# Nanobody substitutions against a RelE/ParE family toxin

Target, a bacterial RelE/ParE family toxin from a type II toxin-antitoxin system: MPKADPNQRPTAAKHKARRRSYRIELKPSAERDLAGLERRDLLRVARKIDGLADDPRPAGAEKLSGEDDLWRIRAGDFRIIYTIRDDVLLVLVVRVGHRREVYRKR

Starting nanobody (VHH): QVQLQESGGGLVQPGGSLRLSCAASGFRISFHEMYWVRQAPEKGLEWVSTIRRLEGNTYYKDSVKGRFTVSRDNAKNTLYLQMNSLKPEDAAQYYCATIKYVGGEWKDYRGQGTQVTVSS

The site included target strand residues Arg23 to Leu26, Arg85 and Leu90, helical residues between Glu31 and Asp54, and loop residues Arg9, Ser21 and Val88. All structures and binding outcomes here were computed, not measured. Numbering is sequential along each chain, and every substitution was made in the nanobody. Each trial was compared with the template, meaning the best design up to that point.

Trial 1. Phe31→Tyr added a hydroxyl in CDR1 of the starting design, which could not be placed reliably on the target, leaving its contacts unknown. Predicted binding was unchanged. Tyr31 rested against target Glu31, but the starting design remained the template.

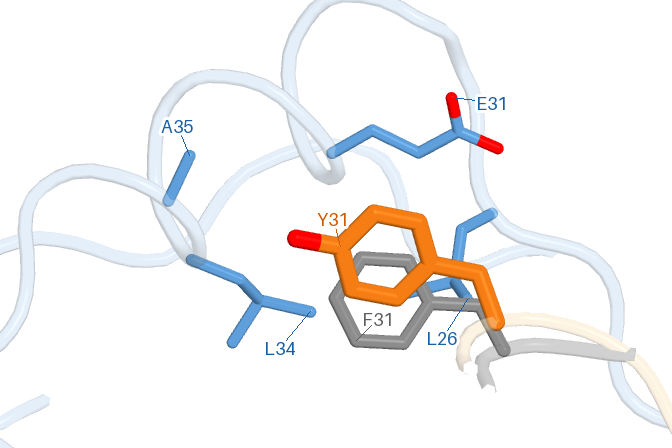
Phe31→Tyr is shown with target Leu26, Glu31 and Leu34, with the old side chain gray, the new one orange and target residues blue. Dashes in these pictures mark polar contacts in a single prediction; only those that persist from model to model count as bonds in the text.

Trial 2. Arg28→Lys + Phe31→Tyr made conservative changes at two CDR1 residues with no established contacts. Predicted affinity stayed level. Tyr31 met target Leu26 and Glu31, while Lys28 kept the positive charge and found no lasting partner.

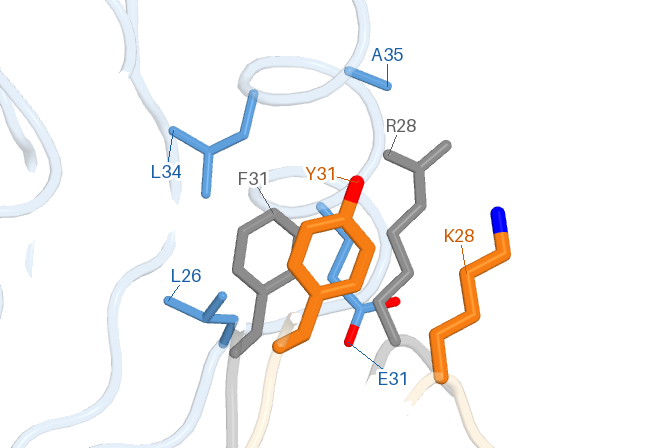
Arg28→Lys + Phe31→Tyr is shown with target Leu26, Glu31 and Leu34.

Trial 3. Phe31→Tyr + Arg52→Gly paired the tyrosine with removal of a CDR2 side chain, again from an uncertain starting placement. The calculation showed no preference. Gly52 made no stable contact, while Tyr31 lay against target Leu26, Glu31 and Leu34 and hydrogen-bonded to the Glu31 backbone. The hydroxyl apparently added little to the ring already there.

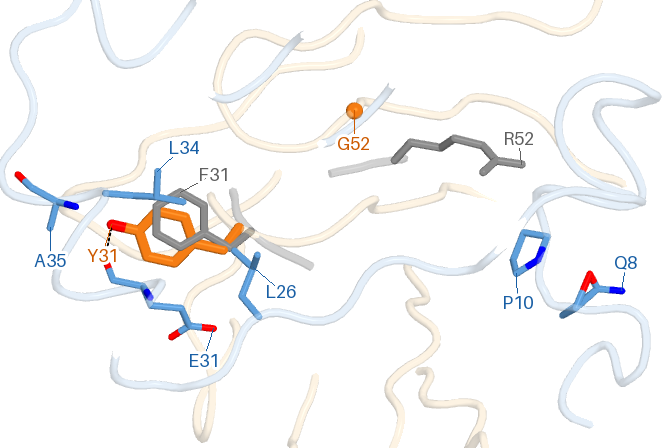
Phe31→Tyr + Arg52→Gly is shown with target Pro10, Leu26, Glu31 and Leu34.

Trial 4. Ser30→Phe replaced a small polar CDR1 residue whose contacts were likewise undefined. Predicted binding was improved, and this design became the template. Phe30 settled against target Leu42, probably covering a nonpolar patch of helix that serine could not.

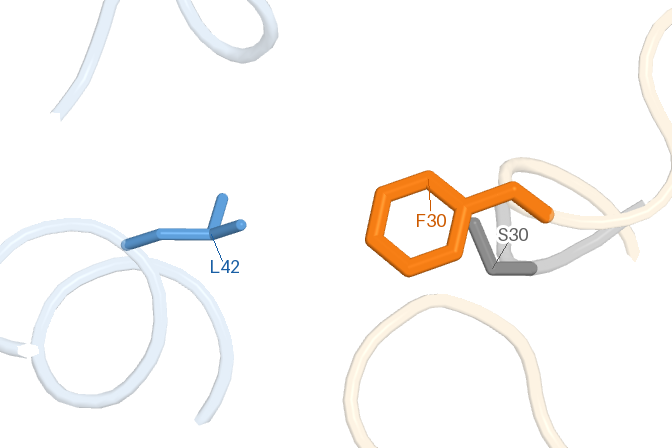
Ser30→Phe is shown with target Leu42.

Trial 5. Glu55→Leu + Asp108→Thr removed two negative charges. Glu55 in CDR2 had formed a salt bridge with target Arg47 but sat near the like-charged Asp50; Asp108 in CDR3 had no regular partner. Predicted affinity rose, and both substitutions were carried forward. Leu55 contacted target Leu43 and Ala46, while Thr108 and nanobody Leu45 reached target Met1. Trading charge repulsion for hydrophobic contact may have helped, although neither substitution was tested alone.

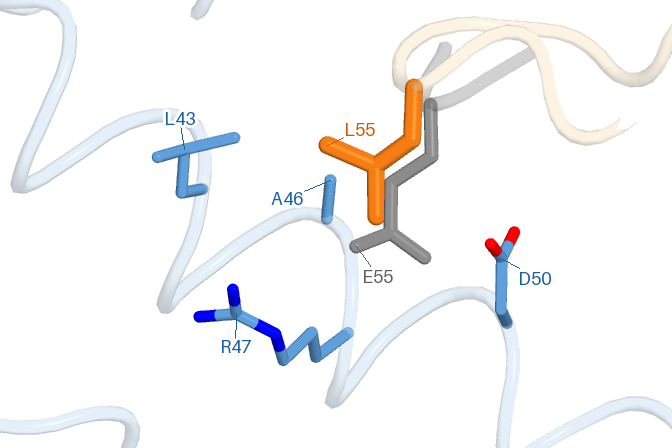
Glu55→Leu is shown with target Leu43, Ala46, Arg47 and Asp50.

Trial 6. Arg52→Val + Lys100→His changed CDR2 and CDR3 residues that only grazed target Asn7 and Glu25, respectively. Predicted binding held steady. Val52 brushed target Asp50 and His100 brushed Glu25, so both positions seemed peripheral. As the nanobody shifted, its Arg53 exchanged a salt bridge with target Asp50 for a hydrogen bond to the target Ile24 backbone.

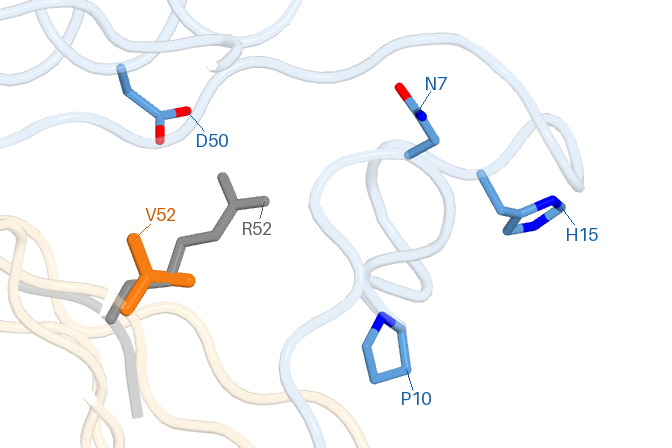
Arg52→Val is shown with target Asn7, Pro10 and Asp50.

Trial 7. His32→Tyr enlarged a CDR1 residue in light contact with target Glu25 and Glu31. The variant was predicted to bind more weakly. Tyr32 hydrogen-bonded to target Glu25, and nanobody Glu33 gained salt bridges with target Arg9 and Arg23. However, the nanobody moved and its Leu54 left target Leu34, suggesting that the polar gains did not repay the lost packing.

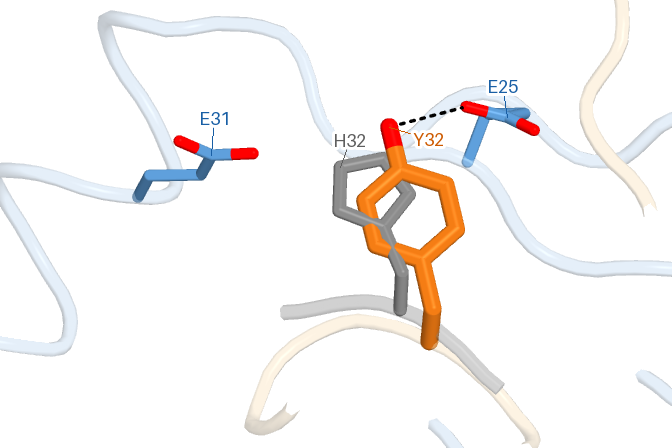
His32→Tyr is shown with target Glu25 and Glu31.

Trial 8. Ala97→Gly + Ile99→Glu altered CDR3, where Ala97 had no persistent target contact and Ile99 leaned on target Ala4 and Arg23. There was neither a predicted gain nor a loss. Gly97 remained unengaged, and Glu99 formed a salt bridge with target Arg23. That may have offset a shift that separated nanobody Leu45 and Thr108 from target Met1, and nanobody Trp106 from target Glu25.

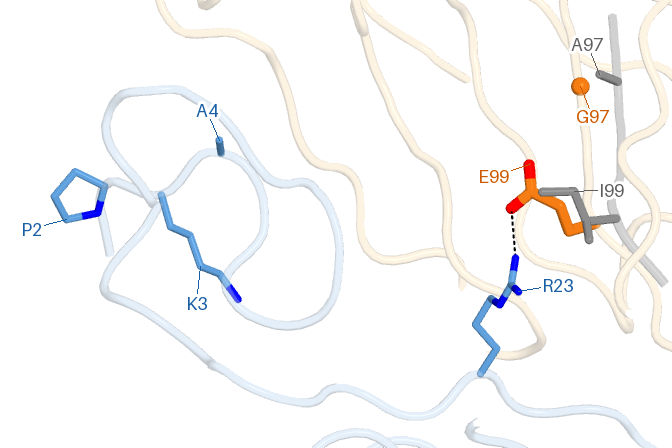
Ala97→Gly + Ile99→Glu is shown with target Ala4 and Arg23.

Trial 9. Thr108→Phe put a ring where threonine had touched target Met1. Predicted affinity was about the same. In the shifted complex, Phe108 had no stable partner and nanobody Leu45 also left target Met1, while nanobody Glu33 paired with target Arg23. Contact with the target's N-terminus appeared dispensable.

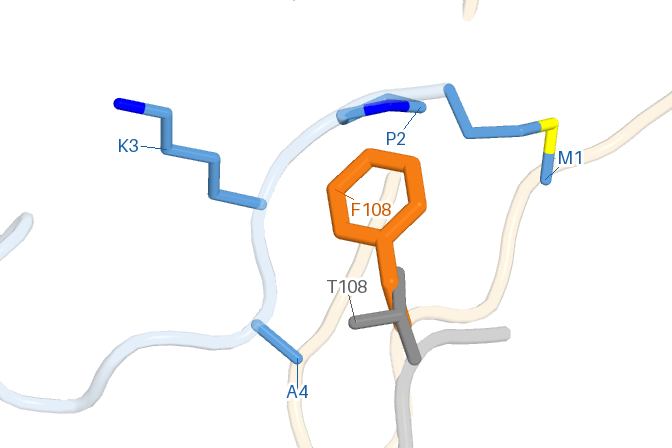
Thr108→Phe is shown with target Met1 to Ala4.

Trial 10. Leu55→Tyr replaced the CDR2 leucine lying against target Leu43 and Ala46. The calculation disfavored it. Tyr55 hydrogen-bonded to target Arg47 instead, and the nanobody repositioned. A compact aliphatic side chain probably fitted this helical surface better than a long ring with a polar tip.

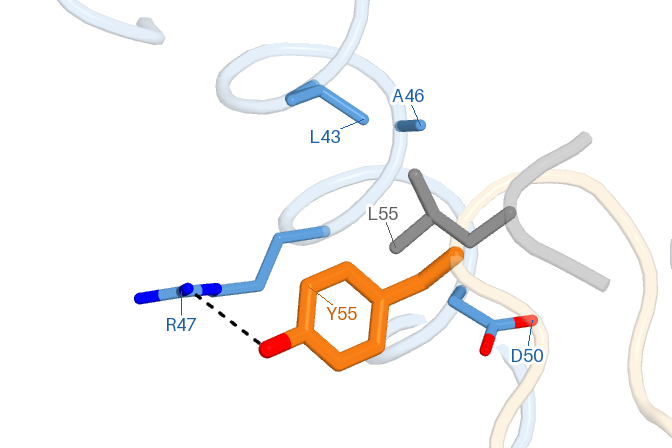
Leu55→Tyr is shown with target Leu43, Ala46 and Arg47.

Trial 11. Leu55→Trp + Tyr59→Asp changed the same leucine and a CDR2 tyrosine that skimmed target Pro10. The predicted loss was large. Trp55 contacted target Arg39, Leu42 and Leu43, and Asp59 formed a salt bridge with target Arg9. Nanobody Glu33 and Trp106 gained contacts, while nanobody Tyr101 lost its packing against target Glu25. Bulk at position 55 was a plausible cause, given trial 10, but Asp59 could have contributed.

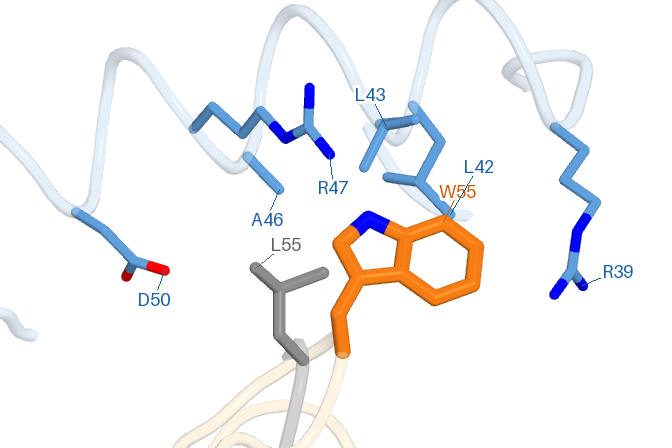
Leu55→Trp is shown with target Arg39, Leu42, Leu43 and Ala46.

Trial 12. Phe31→Thr + Tyr59→Asn removed two rings, the first seated on target Glu31 and Leu34, the second just reaching target Pro10. Predicted affinity fell sharply. Thr31 touched target Leu26 and hydrogen-bonded to Glu31 but missed Leu34, and Asn59 had no lasting contact. Losing aromatic cover on that leucine may have been costly, though the two substitutions' effects could not be separated.

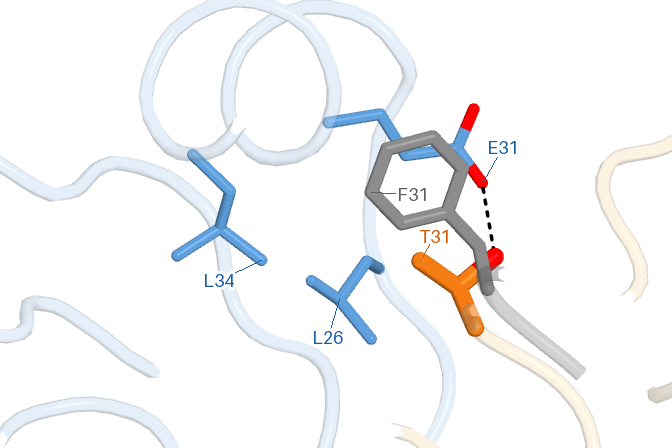
Phe31→Thr is shown with target Leu26, Glu31 and Leu34.

Trial 13. Trp106→Glu replaced a CDR3 residue that lay across target Arg23, Glu25 and Leu90 and hydrogen-bonded to the Val88 backbone. Predicted binding was greatly reduced. Glu106 made only a salt bridge with target Arg23, and the nanobody shifted, taking its Leu45 off target Met1. A charge pair apparently could not replace a broad ring spanning these strands.

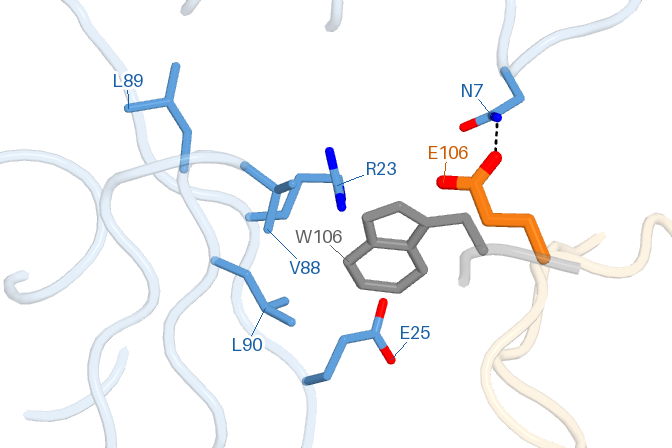
Trp106→Glu is shown with target Arg23, Glu25, Val88 and Leu90.

Trial 14. Phe31→Val + Leu55→Trp shrank the residue on target Glu31 and Leu34 and enlarged the one on target Leu43 and Ala46. This pair was strongly disfavored by the calculation. The complex could no longer be modelled reliably, so no contacts explained the loss, although it echoed trials 11 and 12.

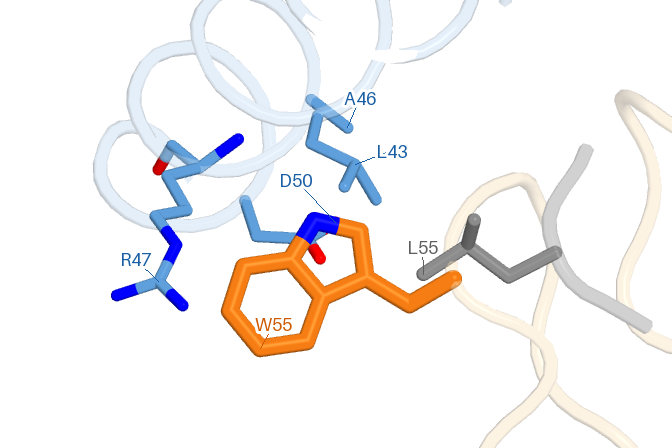
Leu55→Trp is shown with target Leu43, Ala46, Arg47 and Asp50.

Trial 15. Tyr101→Thr + Trp106→Tyr trimmed two CDR3 aromatics. Both had contacted target Glu25, Val88 and Leu90, and Trp106 also covered target Arg23. Predicted binding was unchanged. In a shifted arrangement, Thr101 hydrogen-bonded to target Glu25 and touched Leu90, while Tyr106 met target Met1 and Arg23 and kept the bond to the Val88 backbone. Nanobody Ile99 added a backbone hydrogen bond with target Arg23. Tyrosine probably preserved much of the tryptophan's role.

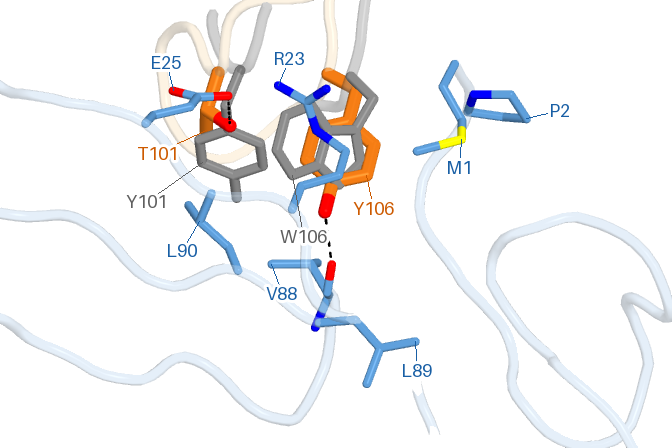
Tyr101→Thr + Trp106→Tyr is shown with target Arg23, Glu25, Val88 and Leu90.

Trial 16. Arg53→Leu replaced a CDR2 arginine that rested on target Ile24 and formed a salt bridge with Asp50. The predicted gain was large, making this the new template. Leu53 nestled against target Ile24 and Leu26, a nonpolar patch that likely suited leucine better than a charged group. Nanobody Arg52 took over the bridge to target Asp50, and nanobody Glu33 paired with target Arg23. These changes seemed to outweigh lost packing against target Leu43 and Glu25.

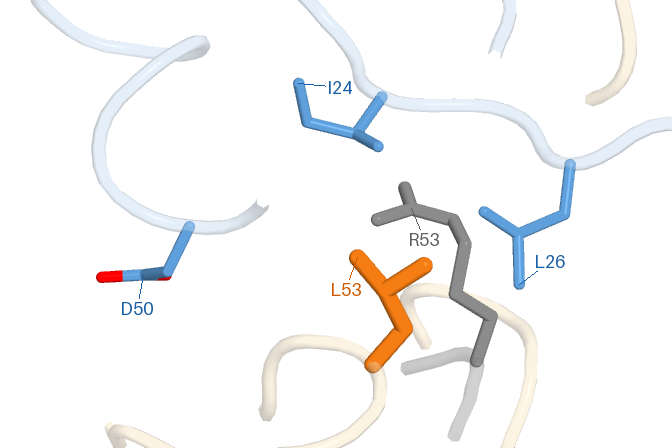
Arg53→Leu is shown with target Ile24, Leu26 and Asp50.

Trial 17. Arg52→Gly removed the side chain that now bridged to target Asp50 and hydrogen-bonded to Ser21. Predicted affinity hardly moved. Gly52 had no consistent partner, and nanobody Trp106 lost its packing against target Val88. The arginine's polar bonds may have been worth little once the cost of shedding water and fixing a flexible chain was paid.

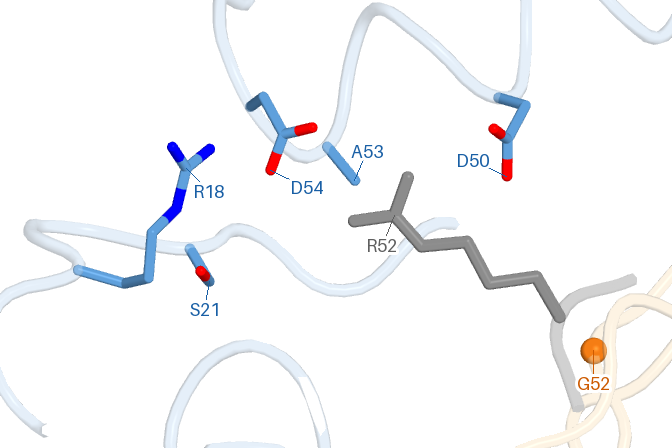
Arg52→Gly is shown with target Ser21, Asp50 and Asp54.

Trial 18. Arg52→Lys + Ile99→Leu conservatively replaced that arginine and the isoleucine lying on target Arg23. The calculation favored neither variant nor template. Leu99 kept the contact, whereas Lys52 only brushed target Asp50 and Ala53 as the nanobody shifted. This again suggested that position 52 was permissive.

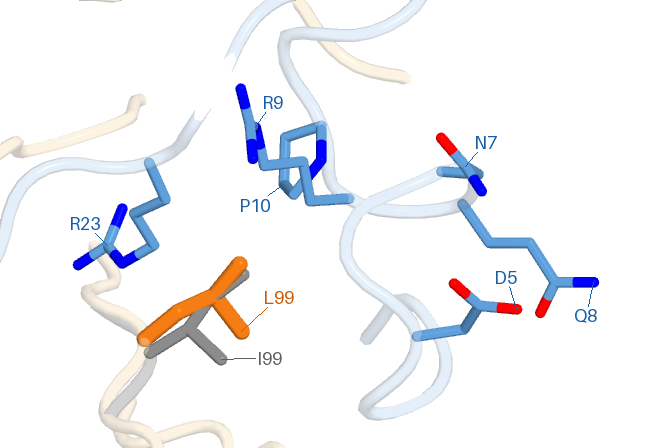
Ile99→Leu is shown with target Asn7, Arg9 and Arg23.

Trial 19. Tyr101→Trp enlarged a residue that contacted target Val88 and Leu90 and made a backbone hydrogen bond with Glu25. Predicted binding stayed much the same, and the template was kept. Trp101 retained those interactions and added packing against target Glu25, while the nanobody shifted and its Trp106 rearranged its contacts. The extra ring surface seemed to offer no net benefit.

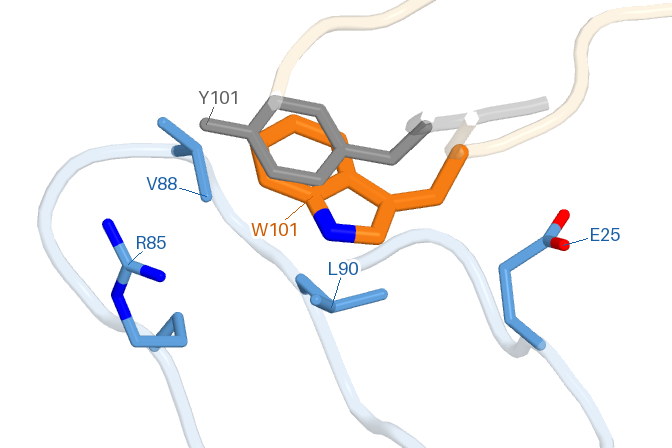
Tyr101→Trp is shown with target Glu25, Arg85, Val88 and Leu90.

The best design overall came from trial 16 and carried Ser30→Phe + Arg53→Leu + Glu55→Leu + Asp108→Thr. It was predicted to bind far more tightly than the starting nanobody, with a confidently modelled interface.

Final nanobody: QVQLQESGGGLVQPGGSLRLSCAASGFRIFFHEMYWVRQAPEKGLEWVSTIRLLLGNTYYKDSVKGRFTVSRDNAKNTLYLQMNSLKPEDAAQYYCATIKYVGGEWKTYRGQGTQVTVSS

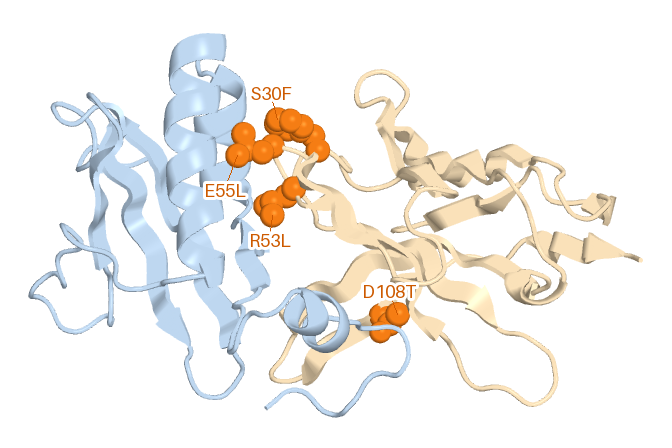
The whole final complex is shown with the target pale blue, the nanobody pale orange and the side chains that differ from the start as orange spheres.

Against this target, the predictions favored hydrophobic coverage of both helices and strands. In CDR2, that meant leucine at position 53 against target Ile24 and Leu26, at 54 against target Leu34, Ala46 and Ile49, and at 55 against target Ala46, Arg47 and Asp50, although position 54 was never varied. In CDR1, they favored Phe30 on target Leu42 and probably an aromatic at 31 over target Leu26, Glu31 and Leu34. In CDR3, they favored an aromatic at 106 near target Arg23, Val88 and Leu90.

Around this core, nanobody Glu33 and Tyr35 made polar bonds to target Arg23, His32 to target Glu31, and Asn57 to target Asp50, while nanobody positions 52, 99, 101 and 108 tolerated change. The calculation disfavored arginine at 53, tyrosine at 32, large rings at 55 and glutamate at 106. Small residues at 31 and replacements of nanobody Tyr59 also accompanied large predicted losses, though only in paired substitutions. Giving up core packing for a new salt bridge or hydrogen bond was generally a poor trade in these predictions.